The starting design is a 63-residue minibinder with three helices, set against a peptidase C39 family protein from Xanthomonadaceae. Every structure and binding effect described here is a model's prediction, not a laboratory finding.

Target sequence: MLSSVYRPVQSIPTEISGLTGPCGPASVWLVLTRYGIDASPKEVIERCRYTDTIGCYAVCMAEALQHFGLKVRLLTDPDLSPAALEVRSYPSVDTCSALSSSRLLGLLDSSSSVIVSYLDRGEGHFSPLAGARANKLLLPYSPNGEMLKSEFDKRRRSAGILRQAVIARP

Starting design: MTESEEWVRPQLKVADAVLSDPEKRRRLVATYRKYFRGKGMSEAEAARATDDLVAELEREIRQ

Folding the sequences together gives this model.
């Protein structure tokens, strides 16, 4: 991954990587460390509103990144499911309509980060979007580090996922 | 700022369709009670929070 701006997933503190549902706090950690922002693992877990039962919601990752000083935006499809309902609790997070994966890739540059949401084995999952290579998206916090774009597009449209993504920049 | 408003109106359209159907309404209420229980509320607190939220959605739909 010569173009990856994220630290290796092995660098994620055990306090985060050892959680029952670590992908939200882990993705936030990768974004914060990309920008050299100091935060303790405990702070990241708490600001993501993490619980073992739920993990965390995308809007909570956005609010966490905002708390640490980044400018953020949540992208989502409209819906009444819990992932969209949670958005109503965080009016300070700028929330906008979801974008296609091609449009998300267009947002990647030296200053912007994207965390994406997709279904993985029956559950919601998060990873930073690091880029694309041929017909695959580079997803550092996924089992294989990458996924076919067509498969990602299918999985982000699964019920309850709502094509949610968090955009962050300094 | 206009981008935030773009997603709110479609959400209210979804809410109107769901809340107008008694079966879908009942399933939404059950989902919301589970959501609030997952945030640590008692059964009574979750029921009240759910009722308040549904009432708020219905008010917003009529605006």

The binder's first helix lies along a target loop, with binder W7 resting among target T76, P78, V87, T95 and C96. Binder A15, V18, L28 and Y32 gather around target L80 in that loop. The second and third helices meet a target helix bearing P82, L85, E86 and R88. Each variant is compared with the template, meaning the best design so far, and all edits are to the binder.

K39M replaces a second-helix lysine that forms a salt bridge with target E86. Is the binder predicted to bind worse after this edit?

Result: Yes, it binds worse in the model, and the template stays. No reliable placement on the target emerges. Methionine keeps much of lysine's length but has no charge, so the lost pairing with E86 is a plausible cause.

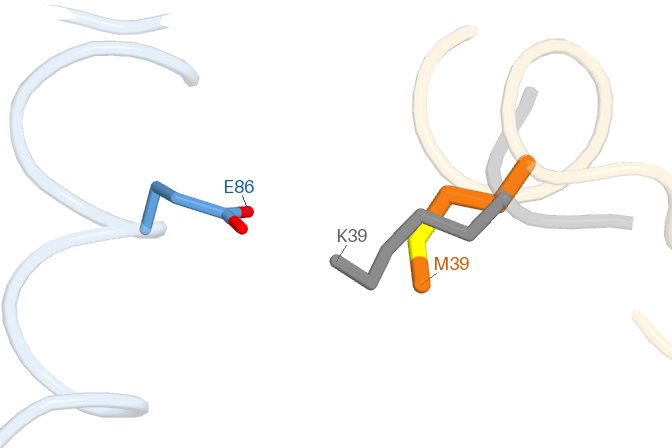
K39M is shown with target E86, with the old side chain in gray, the new one in orange and the target residue in blue. Dashes in these pictures mark polar contacts in a single prediction; the text follows the consensus of the predictions, so the two can differ.

E6K reverses a charge that only grazes target S97, while W7Y shrinks the ring lying among target T76, P78, V87, T95 and C96. Do these edits make the modelled binder stickier?

Result: No, it is predicted to be about equally sticky, and neither edit is kept. K6 still only grazes S97. Y7 holds T76, P78 and T95 but loses V87 and C96, and binder Y35 stops packing against target E86. These contacts appear to matter little here.

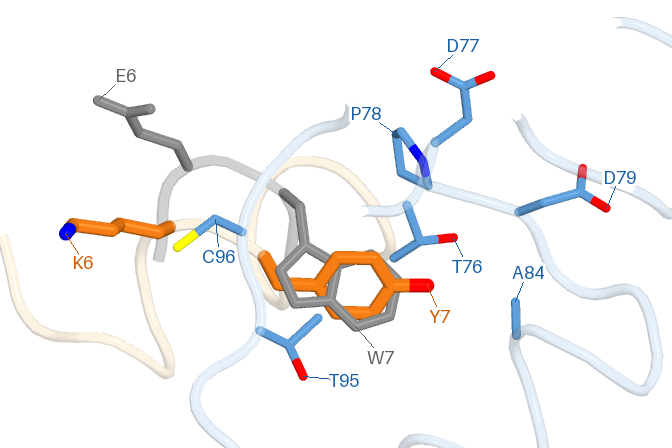
W7Y and E6K are shown near target T76, P78, T95 and C96.

W7Y now comes alone, replacing the tryptophan that spans the target's P78 loop and T95 strand. Does it undermine the template's predicted binding?

Result: No, it keeps pace, and W7 stays. Tyrosine again touches T76, P78 and T95 without reaching V87 or C96. A smaller aromatic ring seems to cover enough of this patch.

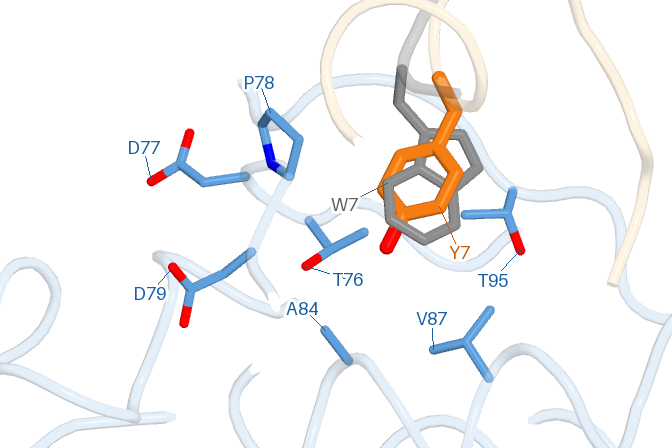
W7Y is shown near target T76, P78, V87 and T95.

K39A removes the salt bridge to target E86, L53I reshapes a leucine lying against target L85 and R88, and L57F enlarges one that skims target L80 and R88. Is the binder expected to bind worse?

Result: Yes, predicted binding is worse, and all three edits are dropped. The model cannot place the binder with confidence. Losing K39's charge would fit the K39M outcome, but the two third-helix edits could also contribute.

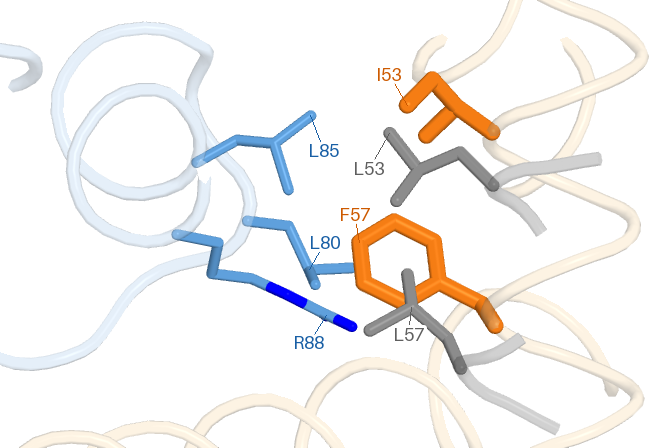
L53I and L57F are shown with target L80, L85 and R88.

V14L lengthens a first-helix valine that only brushes target D79 and L80. Does it make the binder stickier in the model?

Result: Yes, it is predicted to be stickier, and V14L enters the template. The leucine packs against L80. Its extra reach probably closes a gap in the nonpolar cluster around that residue.

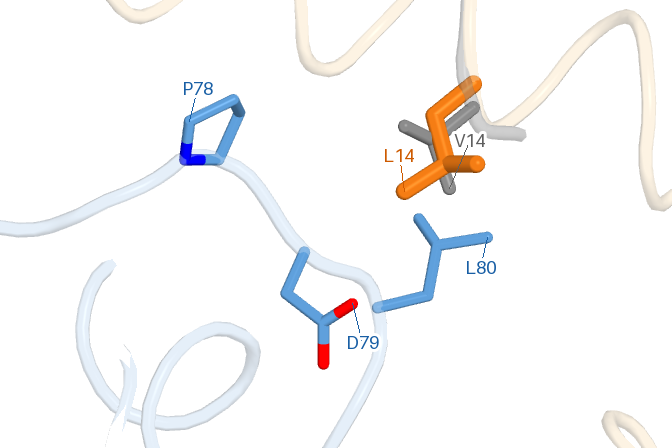
V14L is shown with target P78, D79 and L80.

E43K reverses a third-helix charge that has no lasting contact with the target. Does it undercut the template's computed binding?

Result: No, it keeps pace and is not adopted. K43 also stays clear of the target, which probably explains the tolerance. Elsewhere, binder E3 gains a salt bridge with target R73 but also sits near the like-charged target D94.

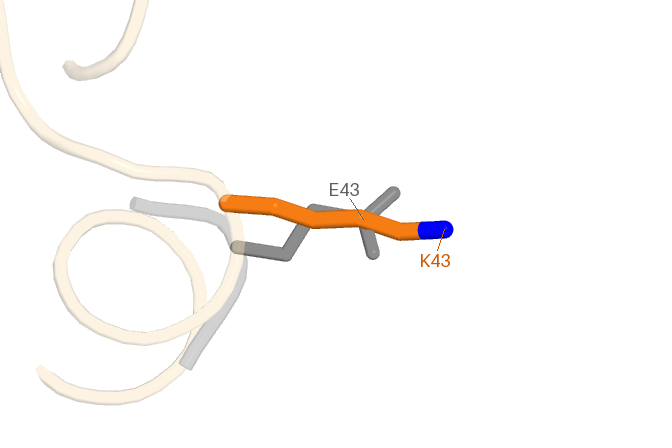
E43K is shown with no target residue close enough to be drawn.

Y32H replaces a tyrosine that hydrogen-bonds to the backbone of target L80 and packs against target L85. Alongside it, E60D shortens the acid paired with target R88. Is the binder predicted to bind worse?

Result: Yes, far worse in the model, so the template stands. No dependable complex is found. Both edits shorten side chains that make polar contacts, and this variant cannot separate their effects.

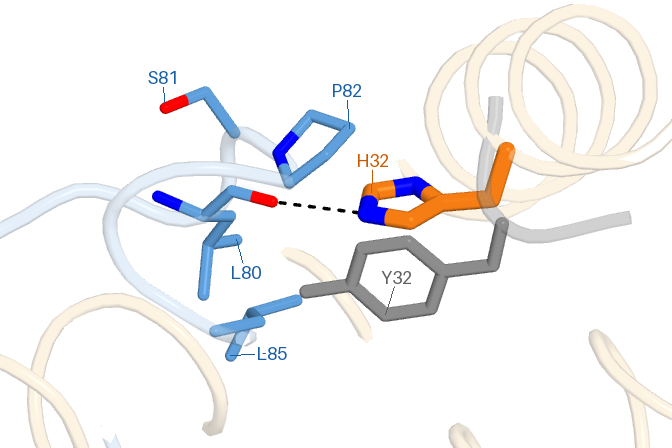
Y32H is shown with target L80, S81, P82 and L85.

Q11V puts a small nonpolar side chain in place of a glutamine that hydrogen-bonds to the backbone of target D79. Is the modelled binder stickier?

Result: Yes, it is predicted to be stickier, and Q11V joins V14L in the template. Valine gives up the hydrogen bond and packs on target P78, while binder E3 lies near target D94. Covering the proline ring may be worth more than an exposed hydrogen bond, for which water competes.

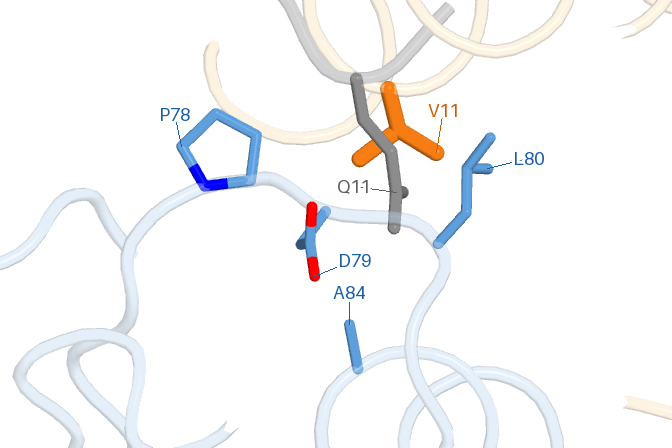
Q11V is shown with target P78, D79, L80 and A84.

Y32H comes by itself, replacing the tyrosine that touches target L85 and the backbone of target L80. Does it undermine what the template does well in the model?

Result: Yes, it weakens predicted binding severely and is discarded. The binder has no convincing position on the target. In this template, the smaller ring may be unable to stand in for tyrosine's reach and packing.

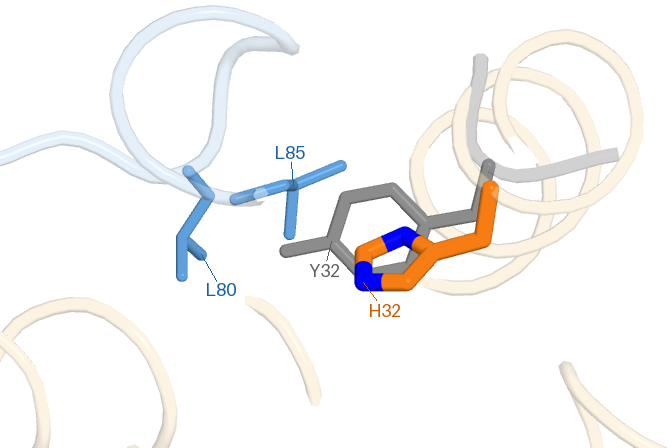
Y32H is shown with target L80 and L85.

Y32H, at that same contact with target L80 and L85, is now paired with E43K, away from the interface. Is the binder expected to bind worse?

Result: Yes, predicted binding is far worse, and neither edit is kept. Placement is again uncertain. Y32H alone does similar harm and E43K was neutral earlier, so the histidine is the likely cause.

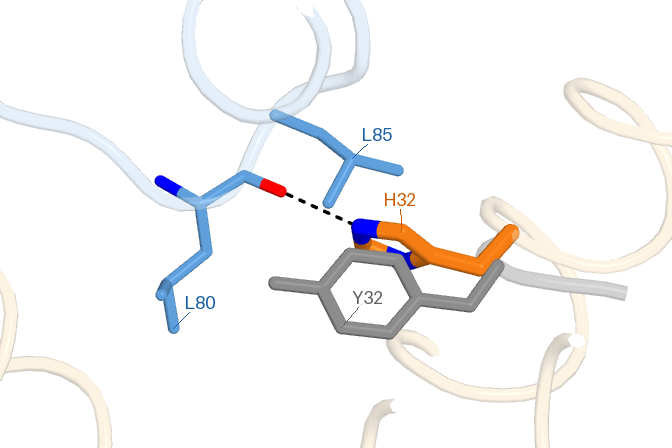
Y32H, from the variant that also carries E43K, is shown with target L80 and L85.

P10A replaces a first-helix proline resting on target P78. With it come Y32H, at the contact with target L80 and L85, and E60D, at the salt bridge with target R88. Do the three make the binder stickier in the model?

Result: Yes, it is predicted to be stickier, and all three enter the template. A10 still touches P78, and D60 still pairs with R88. H32 keeps the hydrogen bond to the L80 backbone and packs on target S81 and P82 instead of L85. Binder W7 gains a hydrogen bond to the target T76 backbone and contact with target C96, while the side chain of binder S4 bonds to the target T95 backbone. Binder E3 leaves target D94, W7 leaves target A84, and binder Y35 leaves target L85.

Removing proline may let the first helix settle differently and so accommodate histidine. P10A is never tried alone, however, and the earlier pairing of Y32H with E60D lacked V11, so the gain belongs to the combination.

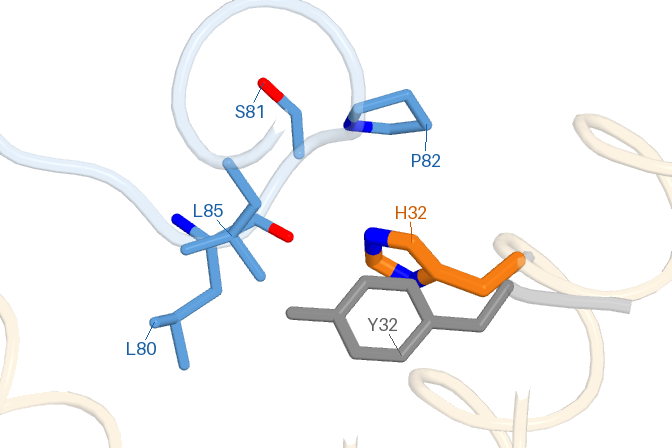
Y32H, from the variant that also carries P10A and E60D, is shown with target L80, S81, P82 and L85.

T31E changes a threonine lying against target P82. Y35F removes the hydroxyl from a tyrosine that packs on target Y57 and P82 and hydrogen-bonds to target E86. Does the pair undermine the template's predicted binding?

Result: No, it builds on it, and both edits are carried forward. E31 and F35 each pack on P82, while position 35 loses its contacts with Y57 and E86. The contacts do not explain the gain, and neither edit can be credited alone.

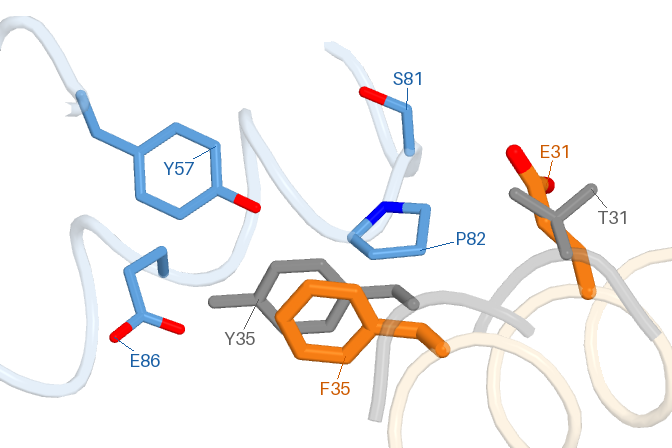
Y35F and T31E are shown with target Y57, S81, P82 and E86.

H32Y restores tyrosine where histidine touches target P82 and the L80 backbone. E56Q neutralizes a glutamate that forms a salt bridge with target R88 in this template. Is the binder predicted to bind worse?

Result: Yes, far worse in the model, and the template is unchanged. Y32 keeps the backbone hydrogen bond and packs on target L85, while Q56 makes no lasting contact. The lost salt bridge is a likely contributor, though tyrosine may also suit the revised interface less well.

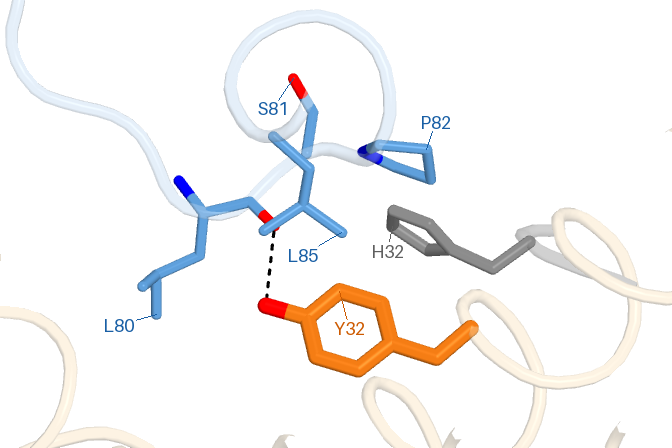
H32Y is shown with target L80, S81, P82 and L85.

A10T alters a residue touching target P78, while E31S and F35K alter two that touch target P82. Do they make the modelled binder stickier?

Result: No, it is predicted to be about equally sticky, and none is adopted. All three keep their proline contacts. K35 also packs on target Y57, and both K35 and binder K39 form salt bridges with target E86, but binder L53 loses target L85. The gains and the loss may offset each other.

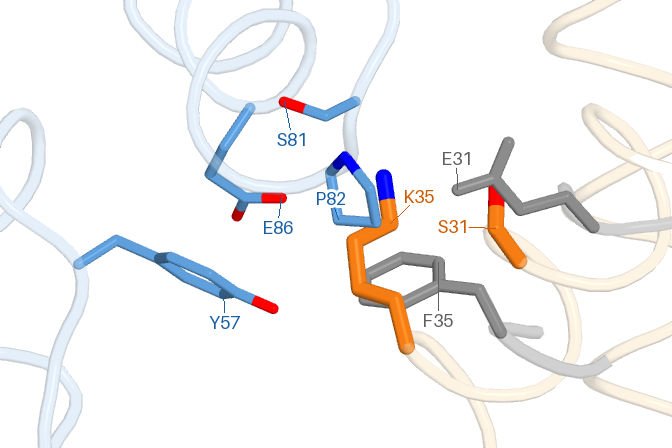
F35K and E31S are shown with target Y57, S81, P82 and E86.

L57A trims a third-helix leucine that now packs against target R88. Does it undermine the template's computed binding?

Result: Yes, it undermines it badly, and L57 stays. Alanine makes no steady contact with the target. Leucine probably supports the nonpolar stem of the arginine, and it may also help hold the binder's helices together.

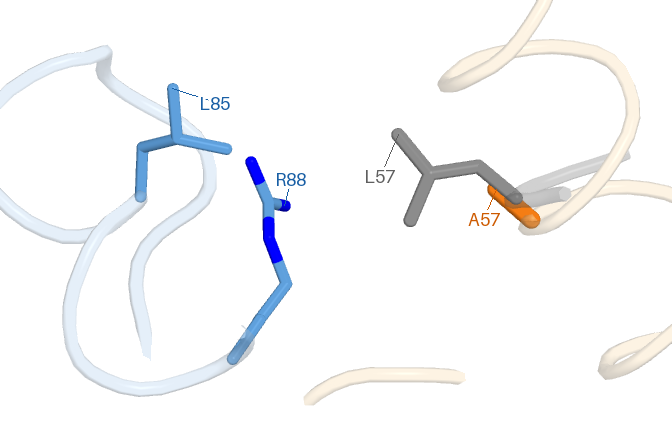
L57A is shown with target L85 and R88.

V18L enlarges a valine packed on target L80, and E56D shortens an acid paired with target R88. Is the binder expected to bind worse?

Result: Yes, it binds worse in the model, and both edits are dropped. L18 still packs on L80, but D56 only grazes R88. As with E56Q, a setback accompanies the loss of this salt bridge, although crowding by the larger leucine cannot be excluded.

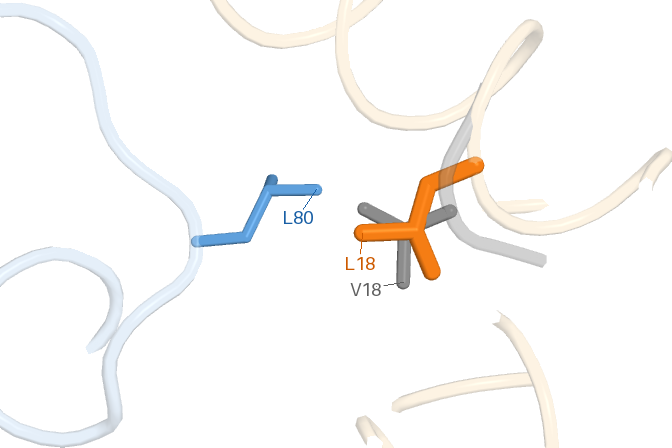
V18L is shown with target L80.

The best design overall carries P10A, Q11V, V14L, T31E, Y32H, Y35F and E60D. It is predicted to bind far better than the starting design, and its interface is modelled with confidence.

Final design: MTESEEWVRAVLKLADAVLSDPEKRRRLVAEHRKFFRGKGMSEAEAARATDDLVAELERDIRQ

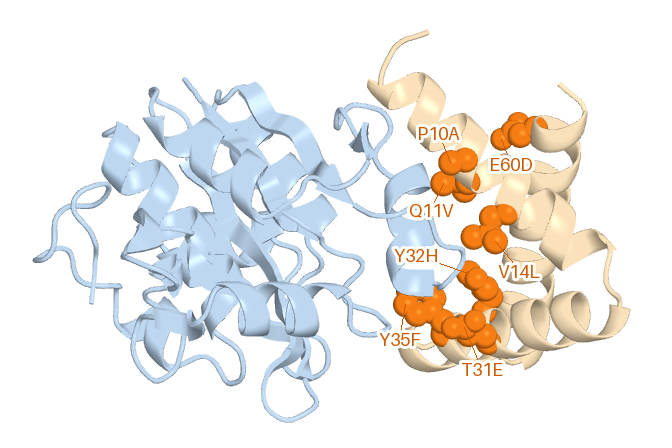
The whole final complex is shown with the target in pale blue, the binder in pale orange and the side chains that differ from the start as orange spheres.

The predictions favor nonpolar cover for the target's P78 and L80. Binder A10 and V11 serve P78, while L14, A15, V18 and L28 surround L80, and single edits directly support valine at 11 and leucine at 14. An aromatic ring at binder position 7 lies between target T76, P78 and T95, with tyrosine doing about as well as tryptophan when tested.

Binder position 32 hydrogen-bonds to the target L80 backbone with either tyrosine or histidine, but histidine is favored only in a variant that also brings A10 and D60, so it should not be introduced alone. Binder positions 31 and 35 cover target P82 and tolerate varied side chains. Removing binder K39's charge is unfavorable in the starting design, although the final design has no steady contact with target E86.

On the third helix, the predictions favor binder L53 against target L85, and both charge and packing around target R88: acids at binder positions 56 and 60, with leucine at 57. They argue most clearly against trimming that leucine and, less directly, against shortening or neutralizing E56. Charge reversals at binder positions 6 and 43 offer no predicted gain.